# Antibody mutations at the surface of a bacterial SCP2 domain

The target was a bacterial SCP2 domain-containing protein: MSLKELFAGLQEKINSDPSKIAGIAATYQFCLSGEGGGDYNVVFADGTGQVNEGLADNANITIRMEAVDFLDLTTGKLDAMGAFMTGKLKVEGDMSLAMRLQGLLG

The starting antibody Fv, numbered sequentially along each chain, was: VH: QITLKESGPTLVKPTQTLTLTCTFSGFSLNTRRSGVSWIRQPPGKALEWLASILYNDGNVNNPSLKSRLTVTKDTSKNQVVLTMTNMDPVDTATYYCARLLFYGFVLLGFDVWGQGTLVTVSS VL: DIQMTQSPSSLSTSVGDRVTITCRASQGVSELLAWYQQKPGKAPKLLIYAASSLQSGVASRFSGSGSGTDFTFTISSLQPEDVATYFCQQTFDTPPTFGQGTKLEIK

Modelled complex:
């Protein structure tokens, strides 16, 4: 599975269950490095979320991982807490937004 | 009320292996987003994180101590055990166990600590 | 490893005074910074997490601010029971590292 395919699926998940994003007004940035990597952002506003390629102008929270680790995270092969504790997963920005992310990634 | 308590020897000779037990109550390592860490403080010096063990058997050791550290848990006894090999006088410190504080998967700190146990390494 | 440097290393001031302690990280740690109080012979006590969030049961005279590399811990009006050593700690990267501490005394 490529990152492009993963984020297309994330867009579909966001569209199918608006209850998980209710009340979110924020921009999430994903900076995914290494083989098959790329930058993606998700803009939440007005009860909707839009996945875009590239860097956002004003991200409220940024997630940094190697792309292969991110794919393992989303498939359940990699535990998020363990990934954080080993330095594979970096989180920058508004920590109050971090909890909302949990429902989107897994 | 959450409590943790360290137990084990207070005097160890150089080259010996230290084994410390953390016994805790008021929470369980079976619960998601739970974990226990070992932290030490040499007399008059800064605290040093040694290792953490998580609910899912995830174990993270301080790289500076390499393979000297082993941490295991017995969730039925609410215990975590630290084993540290090849002790040296520079390892003289108060050893604490502490509960990890998370917000989701993000570490925020250590919110409950044991009273600590002083371990002296001397011949 | 991310090095945490506190200033000052010691401080002597009067009951009722405003106390300010700073902590600088050797690289950015976002807002993932905690503050602890440690009294002689006792374990550290968590006061503040995520740079500015007050731990439950901690007096409101304690506060924190900052992000990135520069952080400030404040006691708005020093009380006699606040005599202790104060430590910052980053939780951004492994190993989570502590500052060397600031010893606070009353004149």
């Amino acid at each position: 599975m490529s990152l492009k395919e993963l984020f297309a699926g994330l867009q579909e998940k966001i569209n199918s269950d608006p209850s998980k994003i209710a009340g979110i007004a924020a921009t999430y940035q994903f900076c995914l490095s290494g083989e098959g990597g790329g930058d993606y952002n998700v803009v939440f506003a007005d009860g909707t979320g839009q996945v875009n390629e590239g860097l956002a102008d004003n991200a409220n929270i940024t997630i940094r991982m190697e792309a292969v680790d991110f794919l393992d995270l989303t498939t359940g092969k990699l535990d998020a807490m363990g990934a954080f504790m080993t330095g594979k997963l970096k989180v920058e920005g508004d920590m109050s937004l971090a909890m909302r992310l949990q429902g989107l990634l897994g | 009320q959450i409590t943790l308590k360290e137990s084990g020897p207070t005097l160890v000779k150089p080259t010996q292996t230290l084994t410390l037990t953390c016994t805790f109550s008021g929470f369980s390592l079976n619960t998601r987003r739970s974990g226990v860490s070992w932290i030490r403080q040499p007399p008059g010096k800064a605290l040093e994180w040694l290792a953490s063990i998580l609910y899912n058997d995830g174990n993270v050791n301080n790289p500076s101590l390499k393979s000297r550290l082993t941490v295991t848990k017995d969730t039925s006894k609410n215990q975590v055990v630290l084993t540290m090999t090849n002790m040296d006088p520079v390892d003289t410190a108060t050893y604490y166990c502490a509960r990890l504080l998370f917000y989701g998967f993000v570490l925020l700190g250590f919110d409950v600590w044991g009273q600590g146990t002083l371990v002296t390494v001397s011949s | 490893d991310i090095q945490m440097t506190q200033s000052p290393s010691s401080l002597s001031t009067s009951v009722g005074d405003r106390v300010t302690i700073t902590c600088r990280a050797s690289q950015g740690v976002s807002e993932l910074l905690a503050w602890y109080q440690q009294k002689p012979g006792k374990a550290p006590k968590l006061l503040i997490y995520a740079a500015s969030s007050l731990q439950s049961g901690v007096a409101s005279r304690f506060s924190g601010s900052g992000s990135g590399t520069d952080f400030t811990f404040t006691i708005s009006s020093l009380q006699p029971e606040d005599v202790a050593t104060y430590f910052c700690q980053q939780t951004f990267d492994t190993p989570p590292t502590f500052g060397q501490g600031t010893k606070l005394e009353i004149k």

Every structure described here, and every gain, loss or lack of change, was computed rather than measured.

## CDR-L3 and the CDR-H3 aromatics

Trial 1 made light-chain F92→L in CDR-L3 and left predicted binding essentially unchanged. The phenylalanine had lain against K90 and E92 on a target strand, whereas leucine only grazed target F84 and V91. Two other light-chain contacts disappeared, and heavy-chain N56 gained packing against target D79. These contacts did not readily explain the neutral result. The starting design remained the baseline.

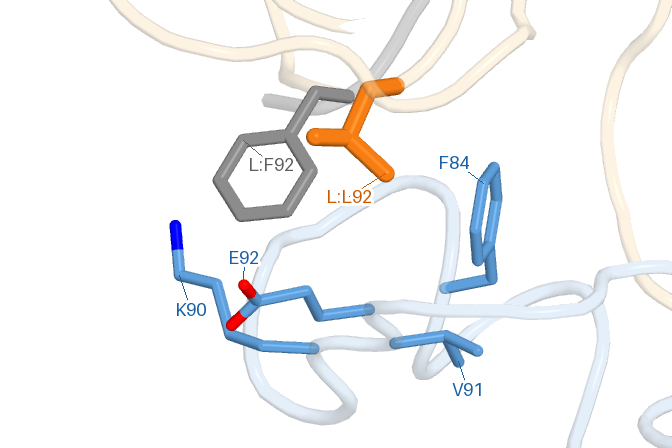
Light-chain F92→L near target F84, K90, V91 and E92, with the old side chain gray, the new one orange and target residues blue. Here and below, any dashes link polar atoms that lie close in one sampled model; the description keeps to bonds found in a majority of the models.

Trial 2, heavy-chain F102→A in CDR-H3, gave a large predicted loss. The ring had rested on M81 and M85, a turn apart on a target helix. Alanine scarcely reached M81, and heavy-chain Y55 also lost contact with it. Methionine packs well against aromatic rings, and a lone methyl group probably left this patch poorly covered.

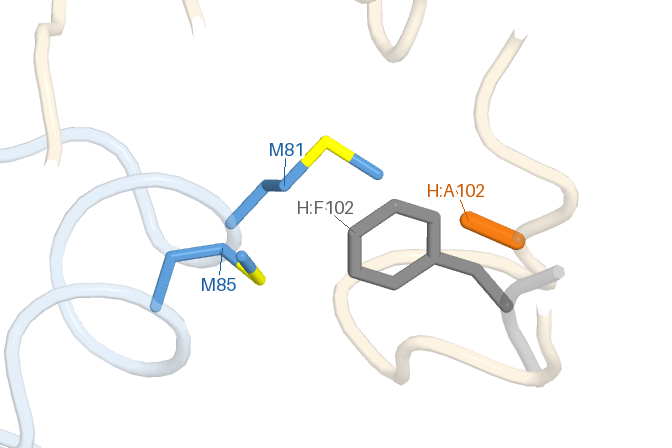
Heavy-chain F102→A beside target M81 and M85.

In trial 3, light-chain T94→S in CDR-L3 was predicted to stabilize the complex. Serine kept threonine's hydrogen bond to the backbone of target M85 and added packing against target T86. Shedding a methyl group while retaining the hydroxyl may have allowed a closer fit. This design became the baseline.

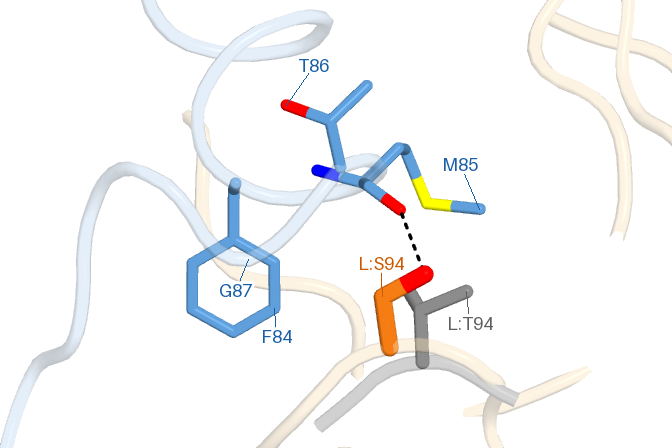
Light-chain T94→S with target F84, M85, T86 and G87.

Trial 4 combined heavy-chain F105→L with light-chain E31→D/F92→K and was predicted to bind much more weakly. In CDR-H3, F105 had touched target A80, M81, L89, V91 and Q102, while leucine reached only L89 and L101. In CDR-L1, aspartate no longer sat close to the like-charged target D94, but it made little contact of its own. Light-chain K92 lost the packing on target K90 and E92. The removal of two rings probably outweighed any relief of repulsion, although the effects could not be separated.

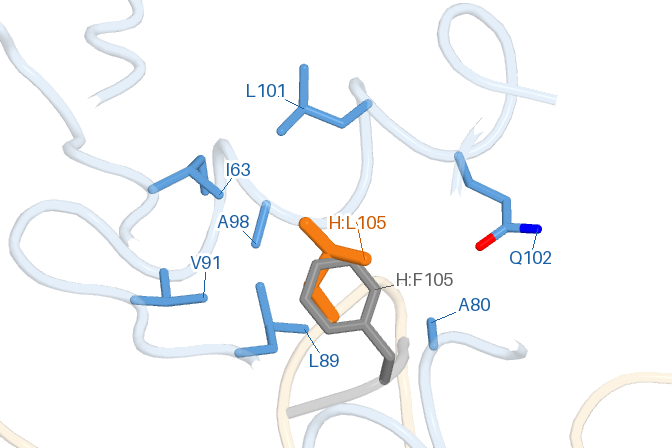
Heavy-chain F105→L among target A80, L89, V91, L101 and Q102.

Heavy-chain F102→Y, in trial 5, brought a predicted loss. Tyrosine stayed against target M81 but gave up M85. It differs from phenylalanine only by a hydroxyl, so that polar group may have been hard to accommodate beside the methionines without shifting the ring.

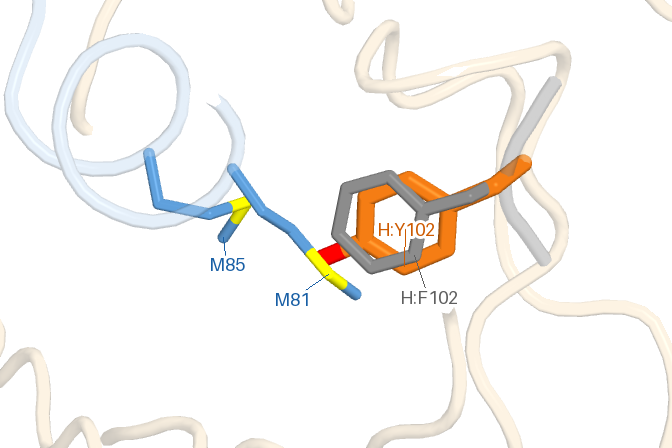
Heavy-chain F102→Y next to target M81 and M85.

## Charged side chains in CDR-L3 and CDR-H1

Trial 6 introduced light-chain D93→L in CDR-L3, which was predicted to destabilize the complex. Aspartate had formed a salt bridge with target K90. Leucine could lean on that lysine but could not pair with its charge, and light-chain S30 also lost its packing on target E92. Nonpolar contact was apparently a poor substitute for the ion pair.

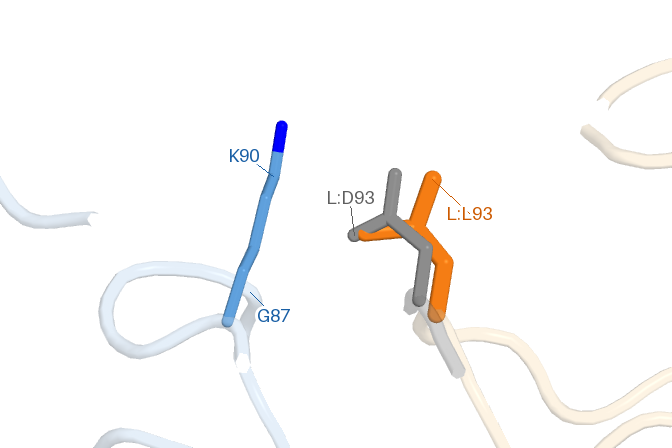
Light-chain D93→L with target G87 and K90.

Trial 7, heavy-chain R33→G in CDR-H1, produced a predicted loss. Arginine had packed against target M81, which glycine hardly touched. Some contacts formed elsewhere, but heavy-chain N56 lost its hydrogen bond to target D79, and heavy-chain V106 and L107 came away from target F84 and M85, respectively. Removing the side chain may therefore have altered how the neighboring loops sat.

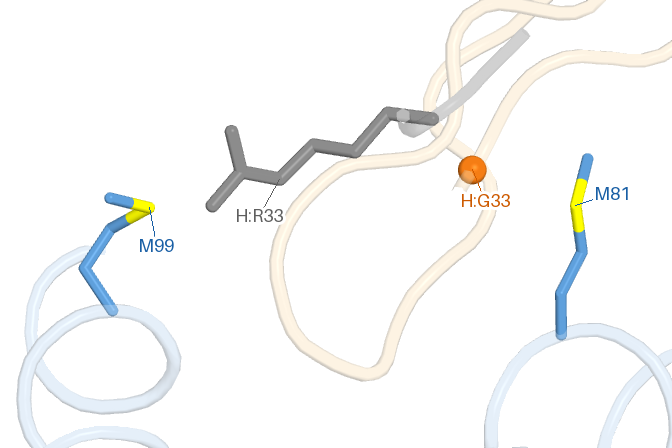
Heavy-chain R33→G near target M81 and M99.

## Along the target's helices and the G93 loop

In trial 8, the design carrying heavy-chain S52→L/F105→V and light-chain F92→Y was predicted to bind more weakly. In CDR-H2, leucine packed against target M85, which serine had only brushed. Light-chain Y92 kept the old ring's contacts and added a hydrogen bond to target E92. Heavy-chain V105, however, retained only target A80 and M81, losing L89, V91 and Q102. Its shorter reach was a plausible cause, though it was not tested alone.

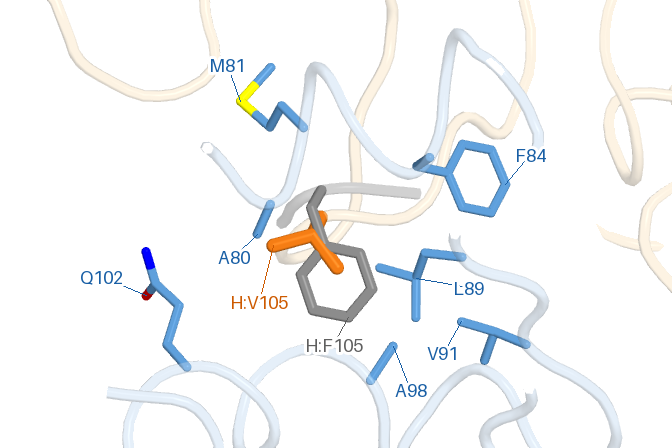
Heavy-chain F105→V among target A80, M81, L89, V91 and Q102.

Trial 9 made heavy-chain G104→Y in CDR-H3, and the result was a predicted loss. Glycine had made only glancing contact, while tyrosine packed on target M99 and Q102, so the contacts did not explain the outcome. Glycine permits backbone angles that other residues disfavor, and the loop may have needed that freedom.

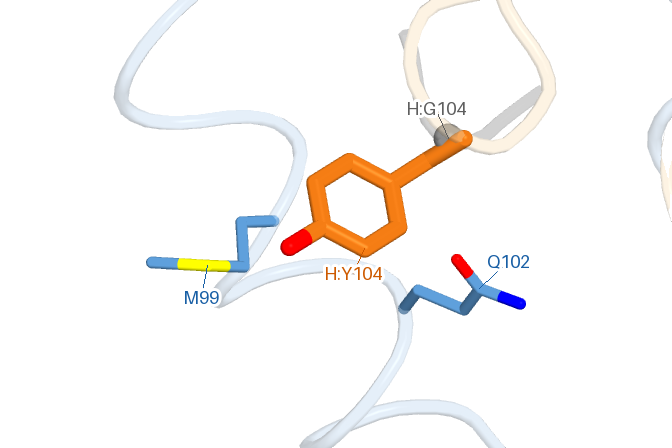
Heavy-chain G104→Y beside target M99 and Q102.

Light-chain S30→M in CDR-L1, the mutation in trial 10, was predicted to destabilize the complex. Methionine touched target E92, G93 and M95 but gave up serine's hydrogen bond to the G93 backbone. Heavy-chain V106 also lost contact with target V91, as did light-chain L32 with target F84. A small hydroxyl-bearing residue seemed better suited to this target loop than a long nonpolar one.

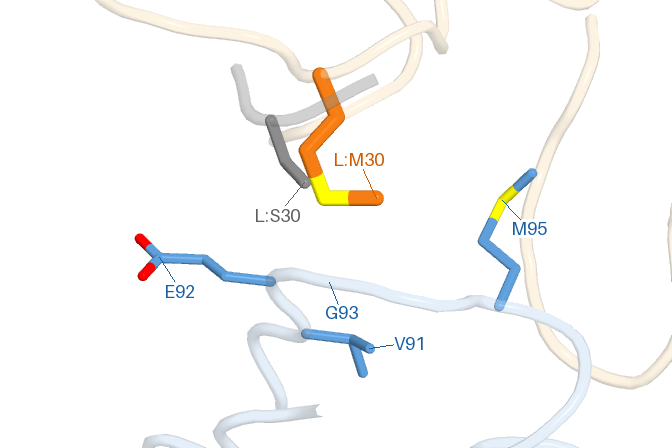
Light-chain S30→M with target V91, E92, G93 and M95.

## Around target F84 and M85

Trial 11 joined heavy-chain S52→L/V106→L to light-chain T91→R and gave a large predicted loss. In the baseline, V106 of CDR-H3 had rested on target F84, V91 and M95, while heavy-chain S52 and light-chain T91, in CDR-L3, had just reached target M85 and F84, respectively. The mutant could not be placed reliably on the target, so there were no new contacts to interpret. All three side chains grew, making crowding one possibility.

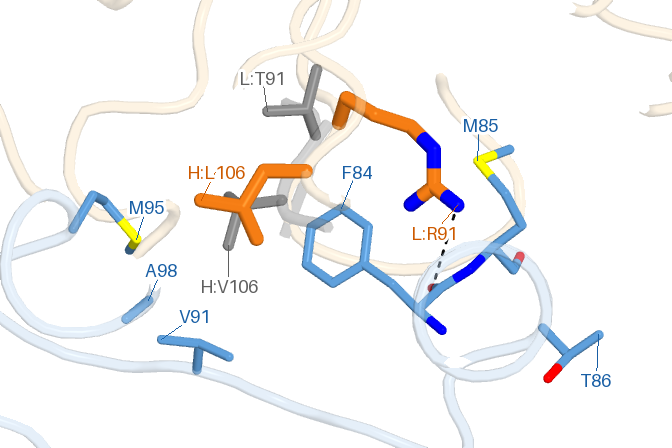
Heavy-chain V106→L and light-chain T91→R with target F84, M85, V91 and M95.

With heavy-chain S52→R alone, in trial 12, the antibody was predicted to bind far more weakly. Arginine reached target M85 more fully than serine had, but heavy-chain V60 lost its own contact with that methionine. Placing a bulky, charged group against a nonpolar side chain probably cost more than the added packing returned.

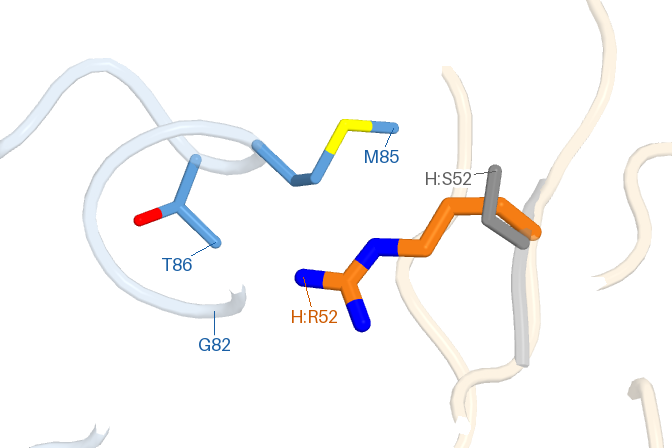
Heavy-chain S52→R near target G82, M85 and T86.

Trial 13, heavy-chain Y103→H/L107→P in CDR-H3 with light-chain S94→Q, was predicted to destabilize the complex greatly. Tyrosine had covered target M95, S96 and M99, and histidine kept only M99. Proline still touched target F84 and M85, and glutamine preserved the hydrogen bond to the M85 backbone while shifting its packing from T86 to M85. Either the reduced coverage or proline's constraint on the loop could have contributed.

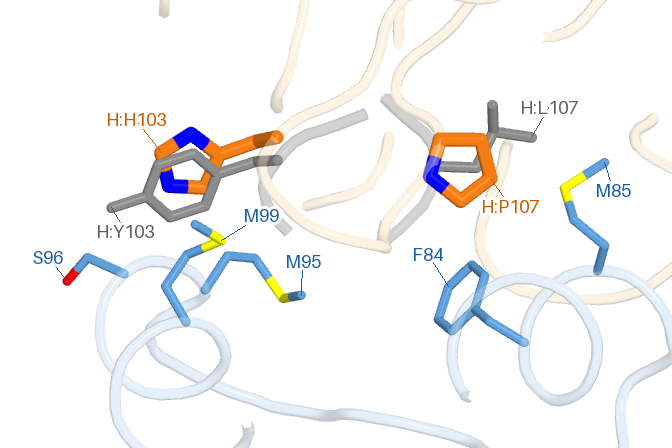
Heavy-chain Y103→H/L107→P with target F84, M85, M95, S96 and M99.

Trial 14 tested heavy-chain L54→R/F102→W with light-chain F92→N, and a large predicted loss followed. Arginine in CDR-H2 kept leucine's contact with target M81 and added a salt bridge to target D79, but heavy-chain N56 lost its hydrogen bond there. Tryptophan gained target A80 and F84 while leaving M85, and asparagine gave up the packing on target K90 and E92. The new interactions apparently did not make up for those displaced, though no single mutation could be blamed.

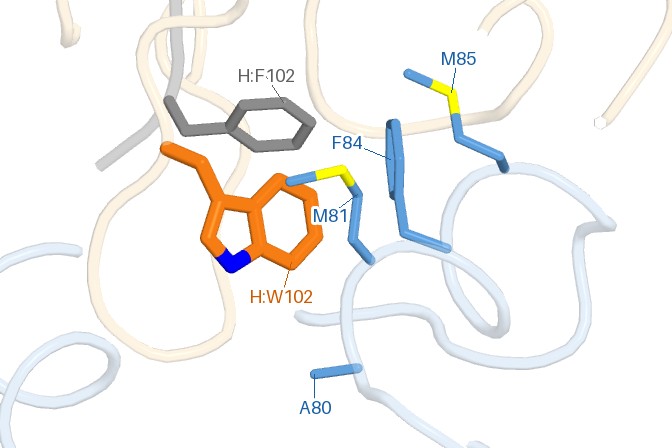
Heavy-chain F102→W among target A80, M81, F84 and M85.

## From the K90–E92 strand to the target's C-terminus

In trial 15, heavy-chain F105→R led to a predicted loss. Arginine kept target A80 and reached the target's C-terminus, packing on L105 and hydrogen-bonding to the backbone of G106. In exchange it left target M81, L89, V91 and Q102. This largely nonpolar site probably suited a broad ring better than a flexible, charged side chain.

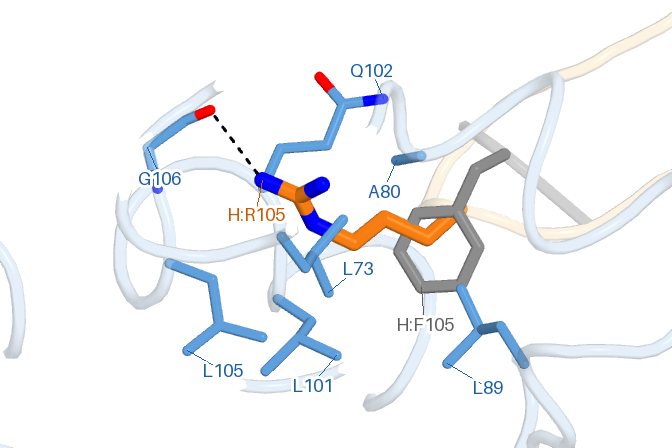
Heavy-chain F105→R with target A80, L89, Q102, L105 and G106.

Trial 16 made light-chain F92→L again, now alongside light-chain S94, and the design was predicted to bind more weakly. As in trial 1, leucine left target K90 and E92, and light-chain S30 and L32 lost packing. This time heavy-chain V106 also lost target V91, while heavy-chain F105 gained target F84. The different outcome suggested that a mutation's effect could depend on its neighbors.

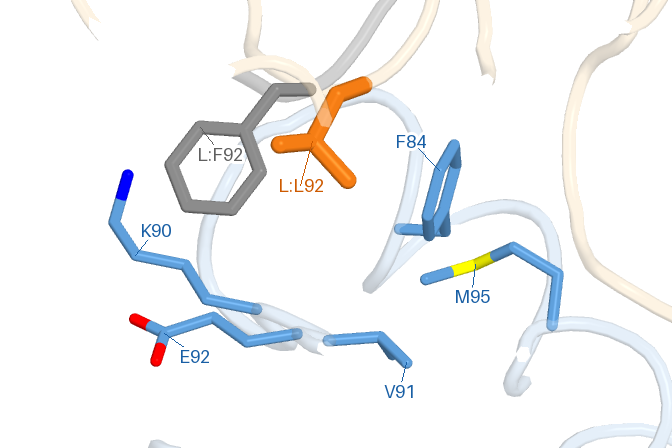
Light-chain F92→L near target F84, K90, V91, E92 and M95.

Trial 17 paired heavy-chain S52→F/Y103→I with light-chain L32→W, a combination predicted to destabilize the complex. Phenylalanine packed on target M85, and isoleucine kept target M95 and M99 but not S96. In CDR-L1, tryptophan traded target F84 for A98, kept M95 and formed a hydrogen bond to the V91 backbone. With further contacts appearing on M95, the loss had no obvious explanation, although every design that enlarged heavy-chain S52 had fallen below its baseline.

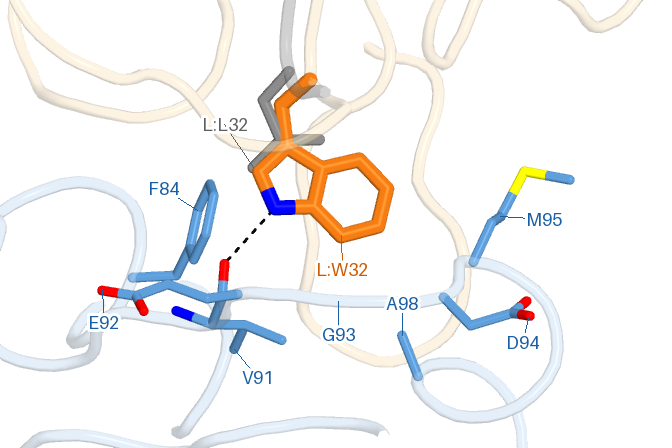
Light-chain L32→W among target F84, V91, M95 and A98.

Trial 18 combined heavy-chain R33→G/Y103→L with light-chain S94→K and was predicted to bind more tightly. Glycine nearly lost contact with target M81, and leucine held target M95 and M99 without S96. Lysine stayed against target T86 but lacked the hydrogen bond to the M85 backbone. These contacts did not account for the gain. Because R33→G alone had given a predicted loss, the benefit presumably came from one or both of the other mutations, or from the combination. All three were carried forward.

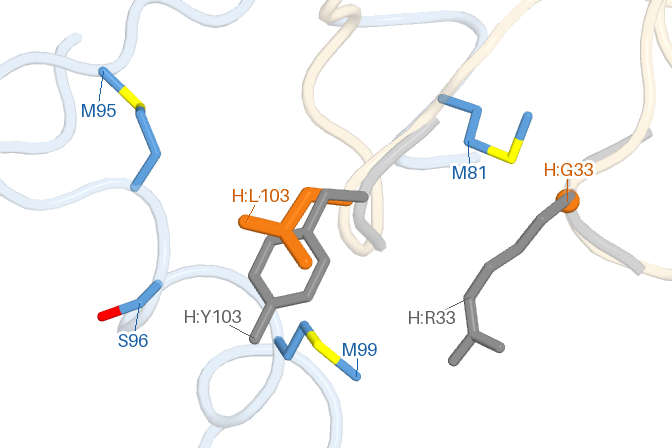
Heavy-chain R33→G/Y103→L with target M81, M95, S96 and M99.

## The interface as a whole

The best design overall came from trial 18 and differed from the start by heavy-chain R33→G/Y103→L and light-chain T94→K, the last reached by way of serine. It had a confidently modelled interface and was predicted to bind more tightly than the starting antibody.

Its sequence was: VH: QITLKESGPTLVKPTQTLTLTCTFSGFSLNTRGSGVSWIRQPPGKALEWLASILYNDGNVNNPSLKSRLTVTKDTSKNQVVLTMTNMDPVDTATYYCARLLFLGFVLLGFDVWGQGTLVTVSS VL: DIQMTQSPSSLSTSVGDRVTITCRASQGVSELLAWYQQKPGKAPKLLIYAASSLQSGVASRFSGSGSGTDFTFTISSLQPEDVATYFCQQTFDKPPTFGQGTKLEIK

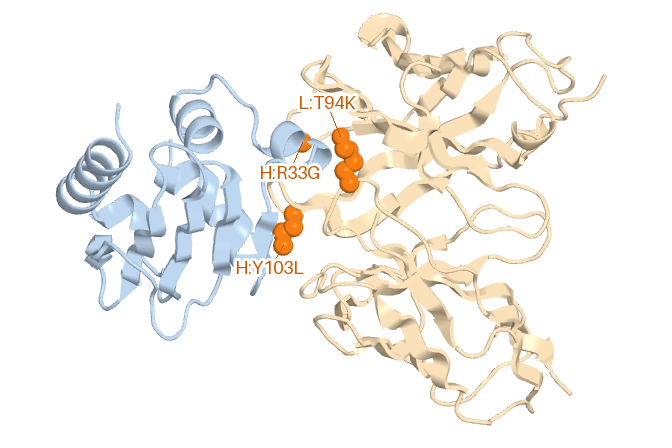
The final complex, with the target pale blue, the antibody pale orange and the side chains that differ from the start as orange spheres.

The predictions favored nonpolar coverage of target M81, F84, M85 and their neighbors. Phenylalanine was preferred at heavy-chain 102, where it alone among the residues tried spanned both methionines, and at heavy-chain 105, where it extended to target L89 and V91. Heavy-chain L54, V60, V106 and L107 and light-chain L32 completed this surface. At heavy-chain 103, both tyrosine and leucine covered target M95 and M99, although leucine was never tested alone.

Around that core, the favored designs kept specific polar partners: heavy-chain Y55 and N56 for target D79, a small hydroxyl at light-chain 30 for the target G93 backbone, and an acidic residue at light-chain 93 for target K90. An aromatic ring at light-chain 92 maintained packing along the target strand. Light-chain 94 changed in both predicted gains, with serine and lysine each touching target T86, and the best design did without its hydrogen bond.

The predictions argued against shrinking the CDR-H3 phenylalanines, enlarging heavy-chain S52 or G104, placing arginine against the nonpolar patch, and trading the polar interactions of light-chain S30 or D93 for hydrophobic bulk. Added contacts often accompanied predicted losses, so the calculations favored side chains that preserved the existing fit over those that simply touched more of the target.